# An antibody Fv against a protease inhibitor I9 family protein

A tyrosine marks this site, lying where a strand runs into a short helical turn of serine, leucine and isoleucine. The target is a protease inhibitor I9 family protein from a Chloroflexota bacterium, and the binder is an antibody Fv.

Target: MEILDELRVRLEKNPSATVNLIVRTQDDPRNHAAHLESRGITIRHTYSLISGIAIQAAASDALALAREPWVISMEEDKVVHTL

Starting design: VH: DVQLQESGPSLVKPSQTLSLTCSVTGDSISMQLLSWIRKFPGNRLEYMGFVFLESFTGYNPSLKSRISITRDTSKNQYYLDLNSVTTEDTATYYCANNDMDYWGQGTLVTVSA VL: DIVLTQSPATLSVTPGNSVSLSCRASQSVSDNFHWYQQKSHESPRLLIKYISELESGIPSRFSGSGSGTDFTLSINSVETEDFGMYFCQQISPSLATFGGGTKLEIK

Nothing here is measured: the structures are modelled, and each effect on binding is a computed judgment of the predicted interface. Binder residues are prefixed HC (heavy chain) or LC (light chain) and numbered sequentially along each chain. Unprefixed residues belong to the target.

Initially, HC Leu33, HC Phe50 and HC Phe52 cover the hydrophobic patch of Tyr47, Leu49 and Ile50, while LC Tyr50 and LC Glu53 meet Arg30. Each variant is made from, and compared with, the best design so far.

## The turn at Ser48 and the adjoining strand

Tryptophan in place of LC Asn32, with proline in place of LC Ile91, is computed to be unfavorable. The asparagine only grazes Ser48, whereas the indole lies against Asp28, Pro29 and Ser48 and hydrogen-bonds to Asp28. Proline keeps the isoleucine's contact with Ser48 but loses Leu49, a hydrophobic contact that may outweigh the gains.

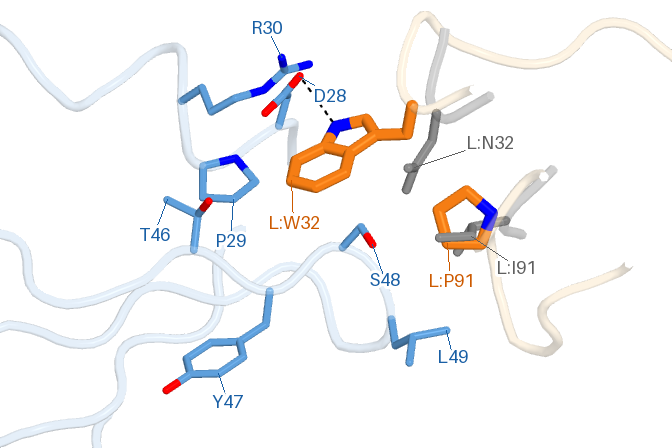
Tryptophan in place of LC Asn32 and proline in place of LC Ile91 near Asp28, Ser48 and Leu49, with old side chains gray, new ones orange and target residues blue. Each close-up shows one of several predicted models, with close polar atoms joined by dashes; only those that persist from model to model count as bonds in the text.

Phenylalanine in place of HC Met31 and aspartate in place of HC Asn98 are together computed to be favorable, and both are carried forward. Where asparagine skims the surface, aspartate packs against Tyr47 and hydrogen-bonds to His45, Ser48 and the backbone of Ser48 and Leu49. A carboxylate plausibly suits the backbone amides exposed at the start of a helix. The pose shifts, and HC Asp99 gives up its bonds to Ser48. HC Phe31 has no lasting contact, and the methionine's backbone bond to Tyr47 passes to HC Ile29.

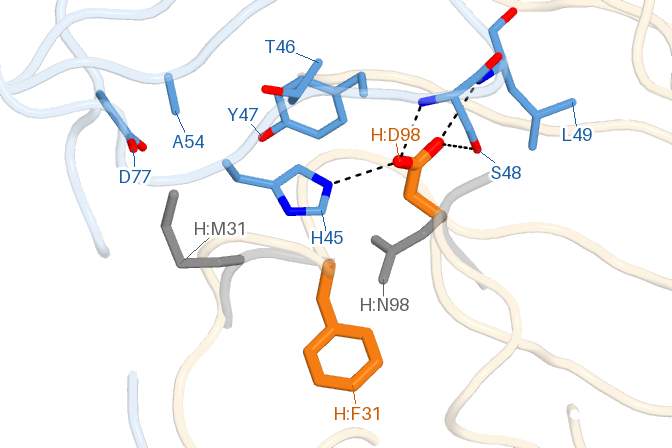
Aspartate in place of HC Asn98 and phenylalanine in place of HC Met31, with His45, Tyr47, Ser48, Leu49 and Asp77.

Glycine in place of both HC Ser30 and HC Phe50 is computed to be unfavorable. The serine's packing on His45 and the ring's packing on Ile50 disappear, as does the bond from HC Ile29 to Tyr47. Uncovering Ile50 and loosening the first heavy-chain loop could each contribute.

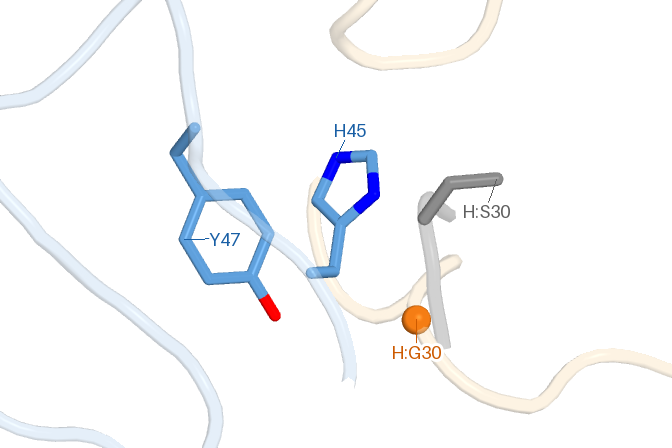
Glycine in place of HC Ser30, beside His45 and Tyr47.

With phenylalanine in place of HC Asp98 and histidine in place of HC Asp99, the change is computed to be strongly unfavorable. No reliable pose emerges, so the new contacts are unknown. HC Asp99 has little contact to lose, but a phenyl ring cannot reproduce the side-chain hydrogen bonds of HC Asp98.

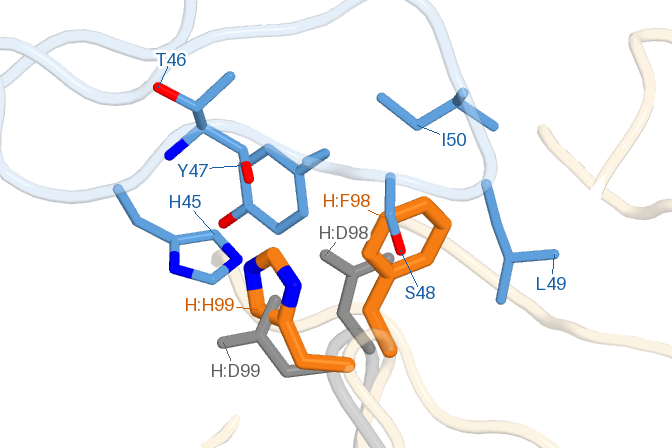
Phenylalanine in place of HC Asp98 and histidine in place of HC Asp99, laid onto the earlier pose beside His45, Tyr47 and Ser48.

Threonine in place of HC Ser30, alongside serine in place of LC Pro93, is computed to be unfavorable. Neither new residue holds a contact, so the serine's packing on His45 and the proline's faint touch on Leu49 are lost. The pose moves, and HC Phe31 takes over from HC Ile29 at Arg44 and Tyr47. Altered loop shape is a possible cause.

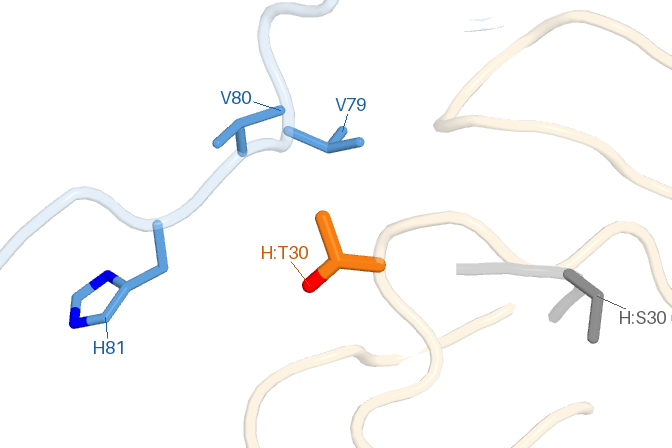
Threonine in place of HC Ser30, with the old binder laid onto the new pose near Val79, Val80 and His81.

Valine in place of LC Leu95 with serine in place of LC Ala96 is computed to be neutral, and neither is kept. Both original residues merely brush Leu49. Those contacts go, along with a backbone bond between LC Ser94 and Leu49, apparently at little cost.

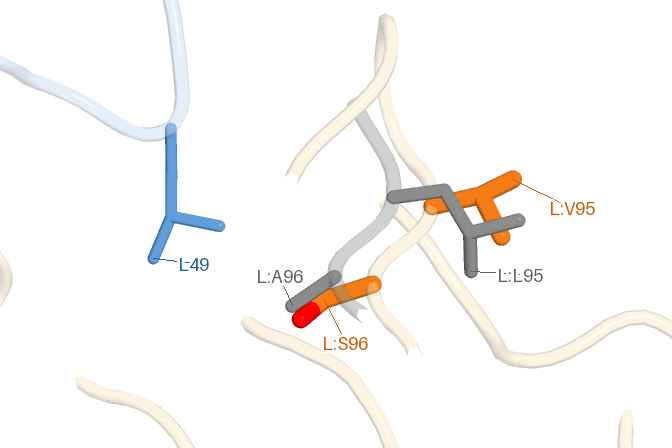
Valine in place of LC Leu95 and serine in place of LC Ala96, near Leu49.

Asparagine in place of HC Asp98, combined with threonine in place of LC Ser92, is computed to be strongly unfavorable. The amide rests against His45 and Tyr47 but makes none of the aspartate's hydrogen bonds, and the pose shifts. The threonine only grazes Leu49. Because HC Phe31 is still present, this near-reversal suggests that the carboxylate drives the earlier gain, though it does not isolate it.

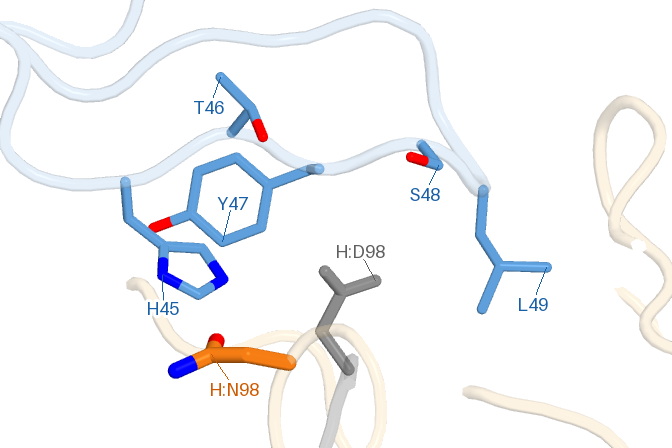
Asparagine in place of HC Asp98, beside His45, Tyr47, Ser48 and Leu49.

## The flanks around Glu75 and Arg44

Arginine in place of both HC Leu53 and LC Ser94 is computed to be favorable, and this variant becomes the best design so far. Leucine merely leans on Glu75, whereas HC Arg53 forms a salt bridge with it and hydrogen-bonds to the Glu76 backbone, a natural match for this acidic edge. LC Arg94 keeps the serine's backbone bond to Leu49 but brings a like charge close to Arg24, so HC Arg53 seems the likelier contributor. LC Asn32 also gains a bond to Ser48.

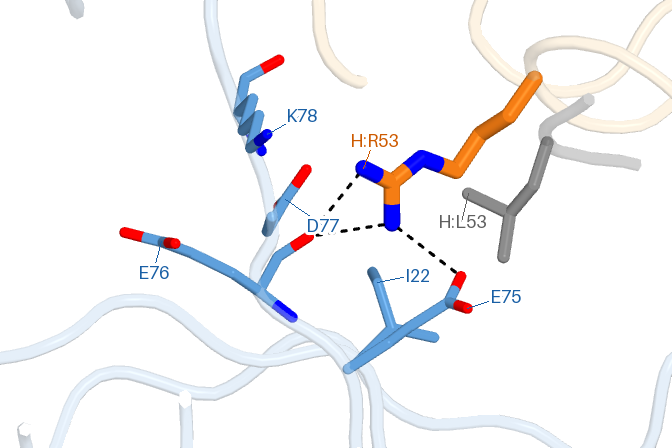
Arginine in place of HC Leu53, with Ile22, Glu75, Glu76 and Asp77.

The pairing of glycine in place of HC Arg53 and alanine in place of LC Glu55 is computed to be unfavorable. Glycine forfeits the links to Glu75 and Glu76. LC position 55 has no steady contact with either side chain, which again points to the arginine.

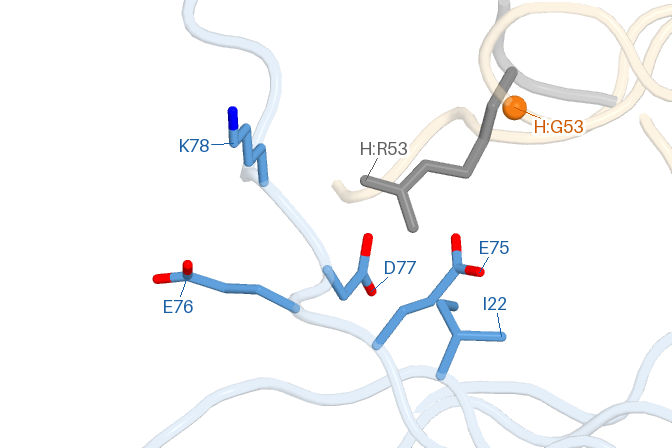
Glycine in place of HC Arg53, near Glu75, Glu76 and Asp77.

Lysine in place of HC Ser28 and methionine in place of HC Asp99 are jointly computed to be unfavorable. The lysine reaches His81, where serine has no contact, and the methionine stays as peripheral as the aspartate. The cost may be indirect, since the bonds from HC Ile29 to Tyr47 and from LC Asn32 to Ser48 are lost.

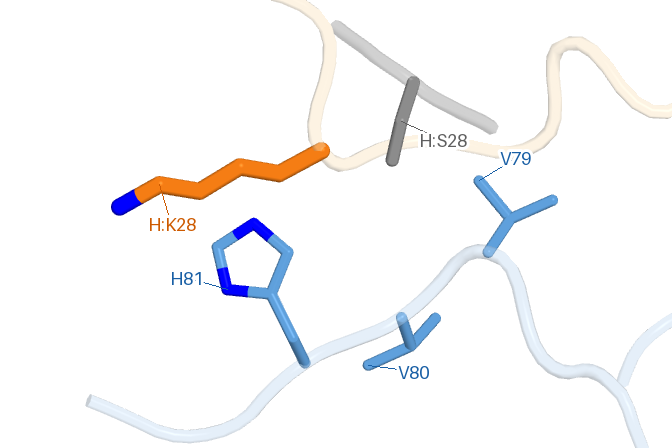
Lysine in place of HC Ser28, near Val79, Val80 and His81.

Leucine in place of HC Ile29, with tyrosine in place of HC Phe56, is computed to be neutral and is not retained. Leucine drops the isoleucine's contacts with Arg44, His45 and Tyr47. Tyrosine preserves the ring's packing on Arg24 and Ile50 and adds a hydrogen bond to Arg24. The effects may cancel, or both may be small.

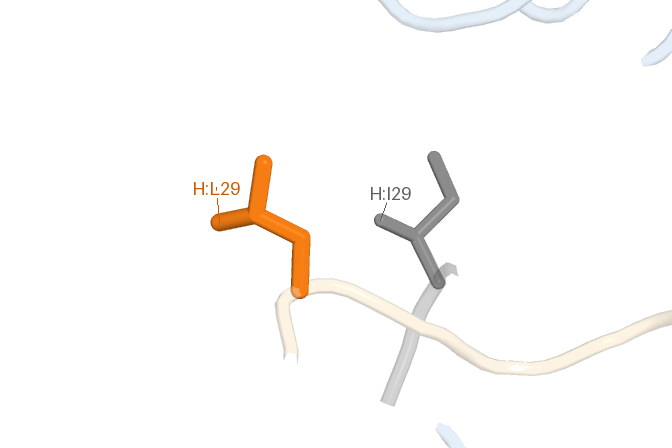
Leucine in place of HC Ile29, with the old binder laid onto the new pose and no target residue close enough to draw.

## The hydrophobic patch and its rim

A variant with valine in place of HC Phe50 and isoleucine in place of LC Asn32 is computed to be strongly unfavorable. Valine keeps Leu49 but no longer reaches Ile50. Isoleucine trades the hydrogen bond to Ser48 for packing against Asp27, Asp28, Ser48 and Ser51, probably poor company for a nonpolar side chain. The pose shifts, and HC Arg53 loses its salt bridge.

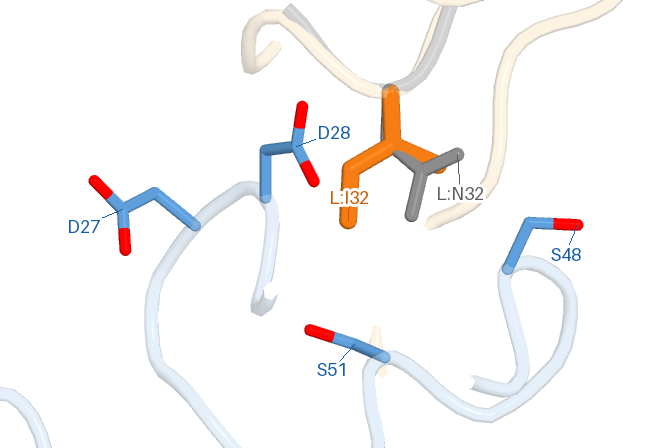
Isoleucine in place of LC Asn32, with the old binder laid onto the new pose beside Asp27, Asp28, Ser48 and Ser51.

Arginine in place of HC Phe52, plus phenylalanine in place of LC Leu95, is computed to be strongly unfavorable. The original ring spans Ile22, Tyr47 and Ile50. Arginine keeps Ile22, hydrogen-bonds to Tyr47 and pairs with Asp77, but leaves Ile50 as the pose moves. LC Phe95 loses a marginal touch on Leu49. The new polar bonds seem a poor substitute for aromatic packing.

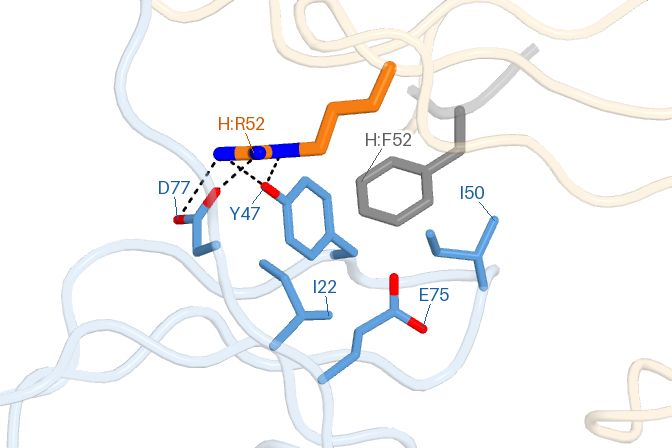
Arginine in place of HC Phe52, among Ile22, Tyr47, Ile50 and Asp77.

Proline in place of HC Ser35, with valine in place of LC Leu95, is computed to be strongly unfavorable. Neither position does more than brush Leu49, before or after, so their contacts do not explain the result. The valine also appears in an earlier neutral variant, which casts suspicion on the proline: it may distort the strand supporting the first heavy-chain loop, where HC Gln32 loses its bond to Asp77.

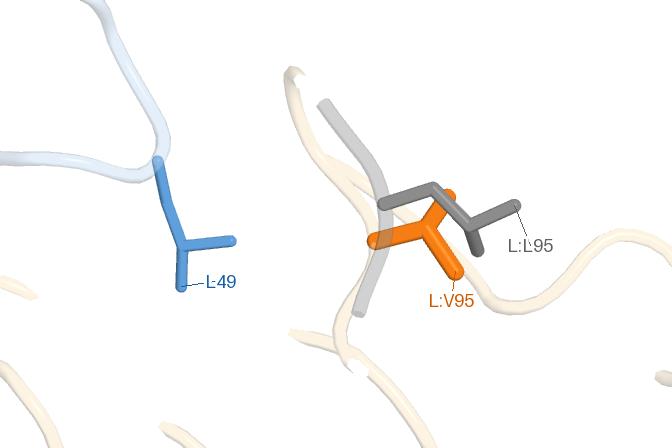
Valine in place of LC Leu95, near Leu49.

Asparagine in place of both HC Leu33 and LC Tyr50 is computed to be strongly unfavorable. The leucine's packing on Tyr47 and Leu49 and the tyrosine's packing on Arg30 all dwindle to glancing contacts. Small polar amides probably cover these surfaces poorly, although the two losses cannot be separated.

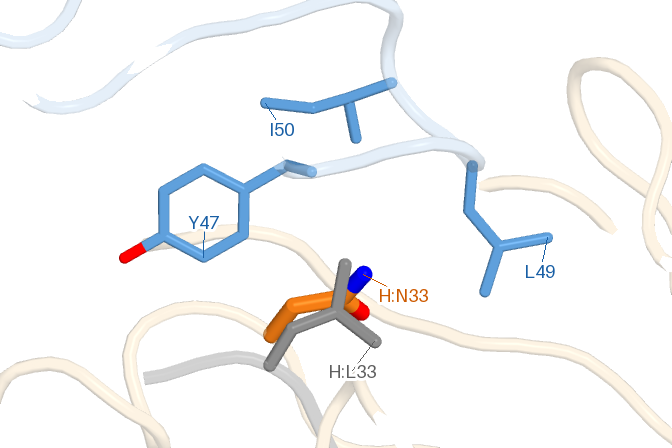
Asparagine in place of HC Leu33, facing Tyr47, Leu49 and Ile50.

Leucine in place of HC Asp99, again with valine in place of LC Leu95, is computed to be unfavorable. The leucine packs on His45, which the aspartate only skims, while the valine still grazes Leu49. As in the methionine variant, HC Ile29 loses His45 and Tyr47, hinting that a hydrophobic residue at HC position 99 unsettles neighboring contacts.

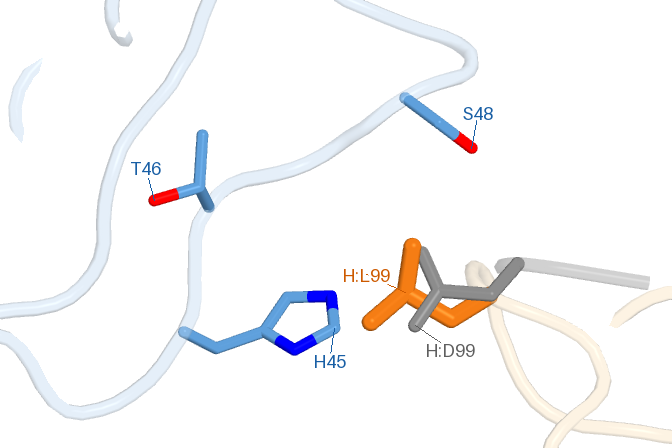
Leucine in place of HC Asp99, beside His45, Thr46 and Ser48.

Methionine in place of HC Phe50 and tyrosine in place of HC Phe56 are together computed to be neutral, and neither is adopted. Methionine loses Ile50 and only brushes Leu49, while tyrosine holds Ile50 but not Arg24. The contacts do not clearly explain this tolerance, though methionine may preserve bulk that glycine and valine lack.

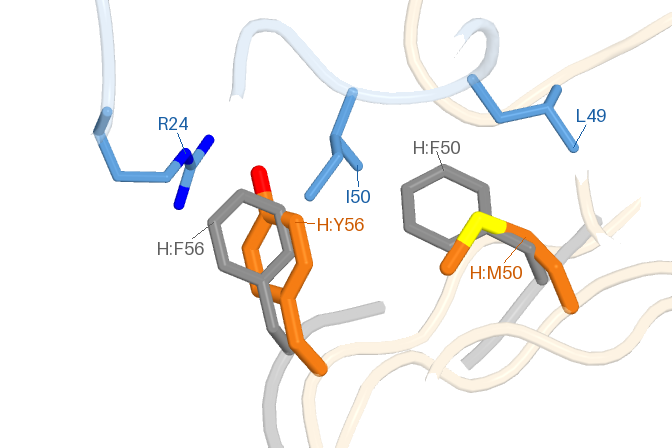
Tyrosine in place of HC Phe56 and methionine in place of HC Phe50, with Arg24, Leu49 and Ile50.

Aspartate in place of HC Phe56, with tryptophan in place of LC Ala96, is computed to be unfavorable. The aspartate forms a salt bridge with Arg24 but abandons Ile50, which both phenylalanine and tyrosine cover. Tryptophan contacts Leu49 no better than alanine, and its bulk may explain why HC Phe50 and LC Arg94 lose that residue.

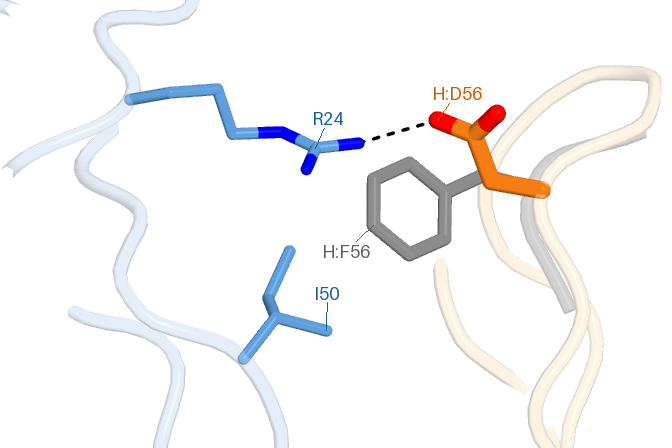
Aspartate in place of HC Phe56, near Arg24 and Ile50.

## The assembled interface

The best design overall carries HC Phe31, HC Arg53, HC Asp98 and LC Arg94. Its replacements are together computed to be strongly favorable relative to the start, and its interface is predicted with moderate confidence.

Final design: VH: DVQLQESGPSLVKPSQTLSLTCSVTGDSISFQLLSWIRKFPGNRLEYMGFVFRESFTGYNPSLKSRISITRDTSKNQYYLDLNSVTTEDTATYYCANDDMDYWGQGTLVTVSA VL: DIVLTQSPATLSVTPGNSVSLSCRASQSVSDNFHWYQQKSHESPRLLIKYISELESGIPSRFSGSGSGTDFTLSINSVETEDFGMYFCQQISPRLATFGGGTKLEIK

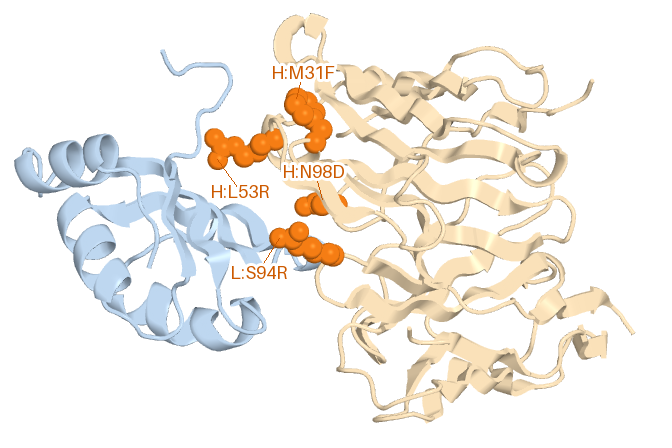
The final complex, with the target pale blue, the binder pale orange and side chains that differ from the start as orange spheres.

## What the target asks of a binder

Because every variant carries paired replacements, individual assignments remain inferences. The predictions favor a hydrophobic cover over Ile22, Tyr47, Leu49 and Ile50: leucine at HC position 33, phenylalanine at HC 52, phenylalanine or methionine at HC 50, and an aromatic ring at HC 56. LC Ile91 adds packing on Leu49, and LC Tyr50 lies against Arg30.

Around this core they favor specific polar partners. These are aspartate at HC 98, which in the final model bonds to His45 and packs on Tyr47, arginine at HC 53 for Glu75 and the Glu76 backbone, and asparagine at LC 32 for Ser48.

They disfavor removing the charge at HC 98, shortening HC Phe50 to valine or glycine, placing hydrophobic residues at HC 99 or LC 32, and introducing proline at HC 35. Variants that exchange a ring on Ile50 for a charged side chain are also computed to be unfavorable, even when a new salt bridge forms.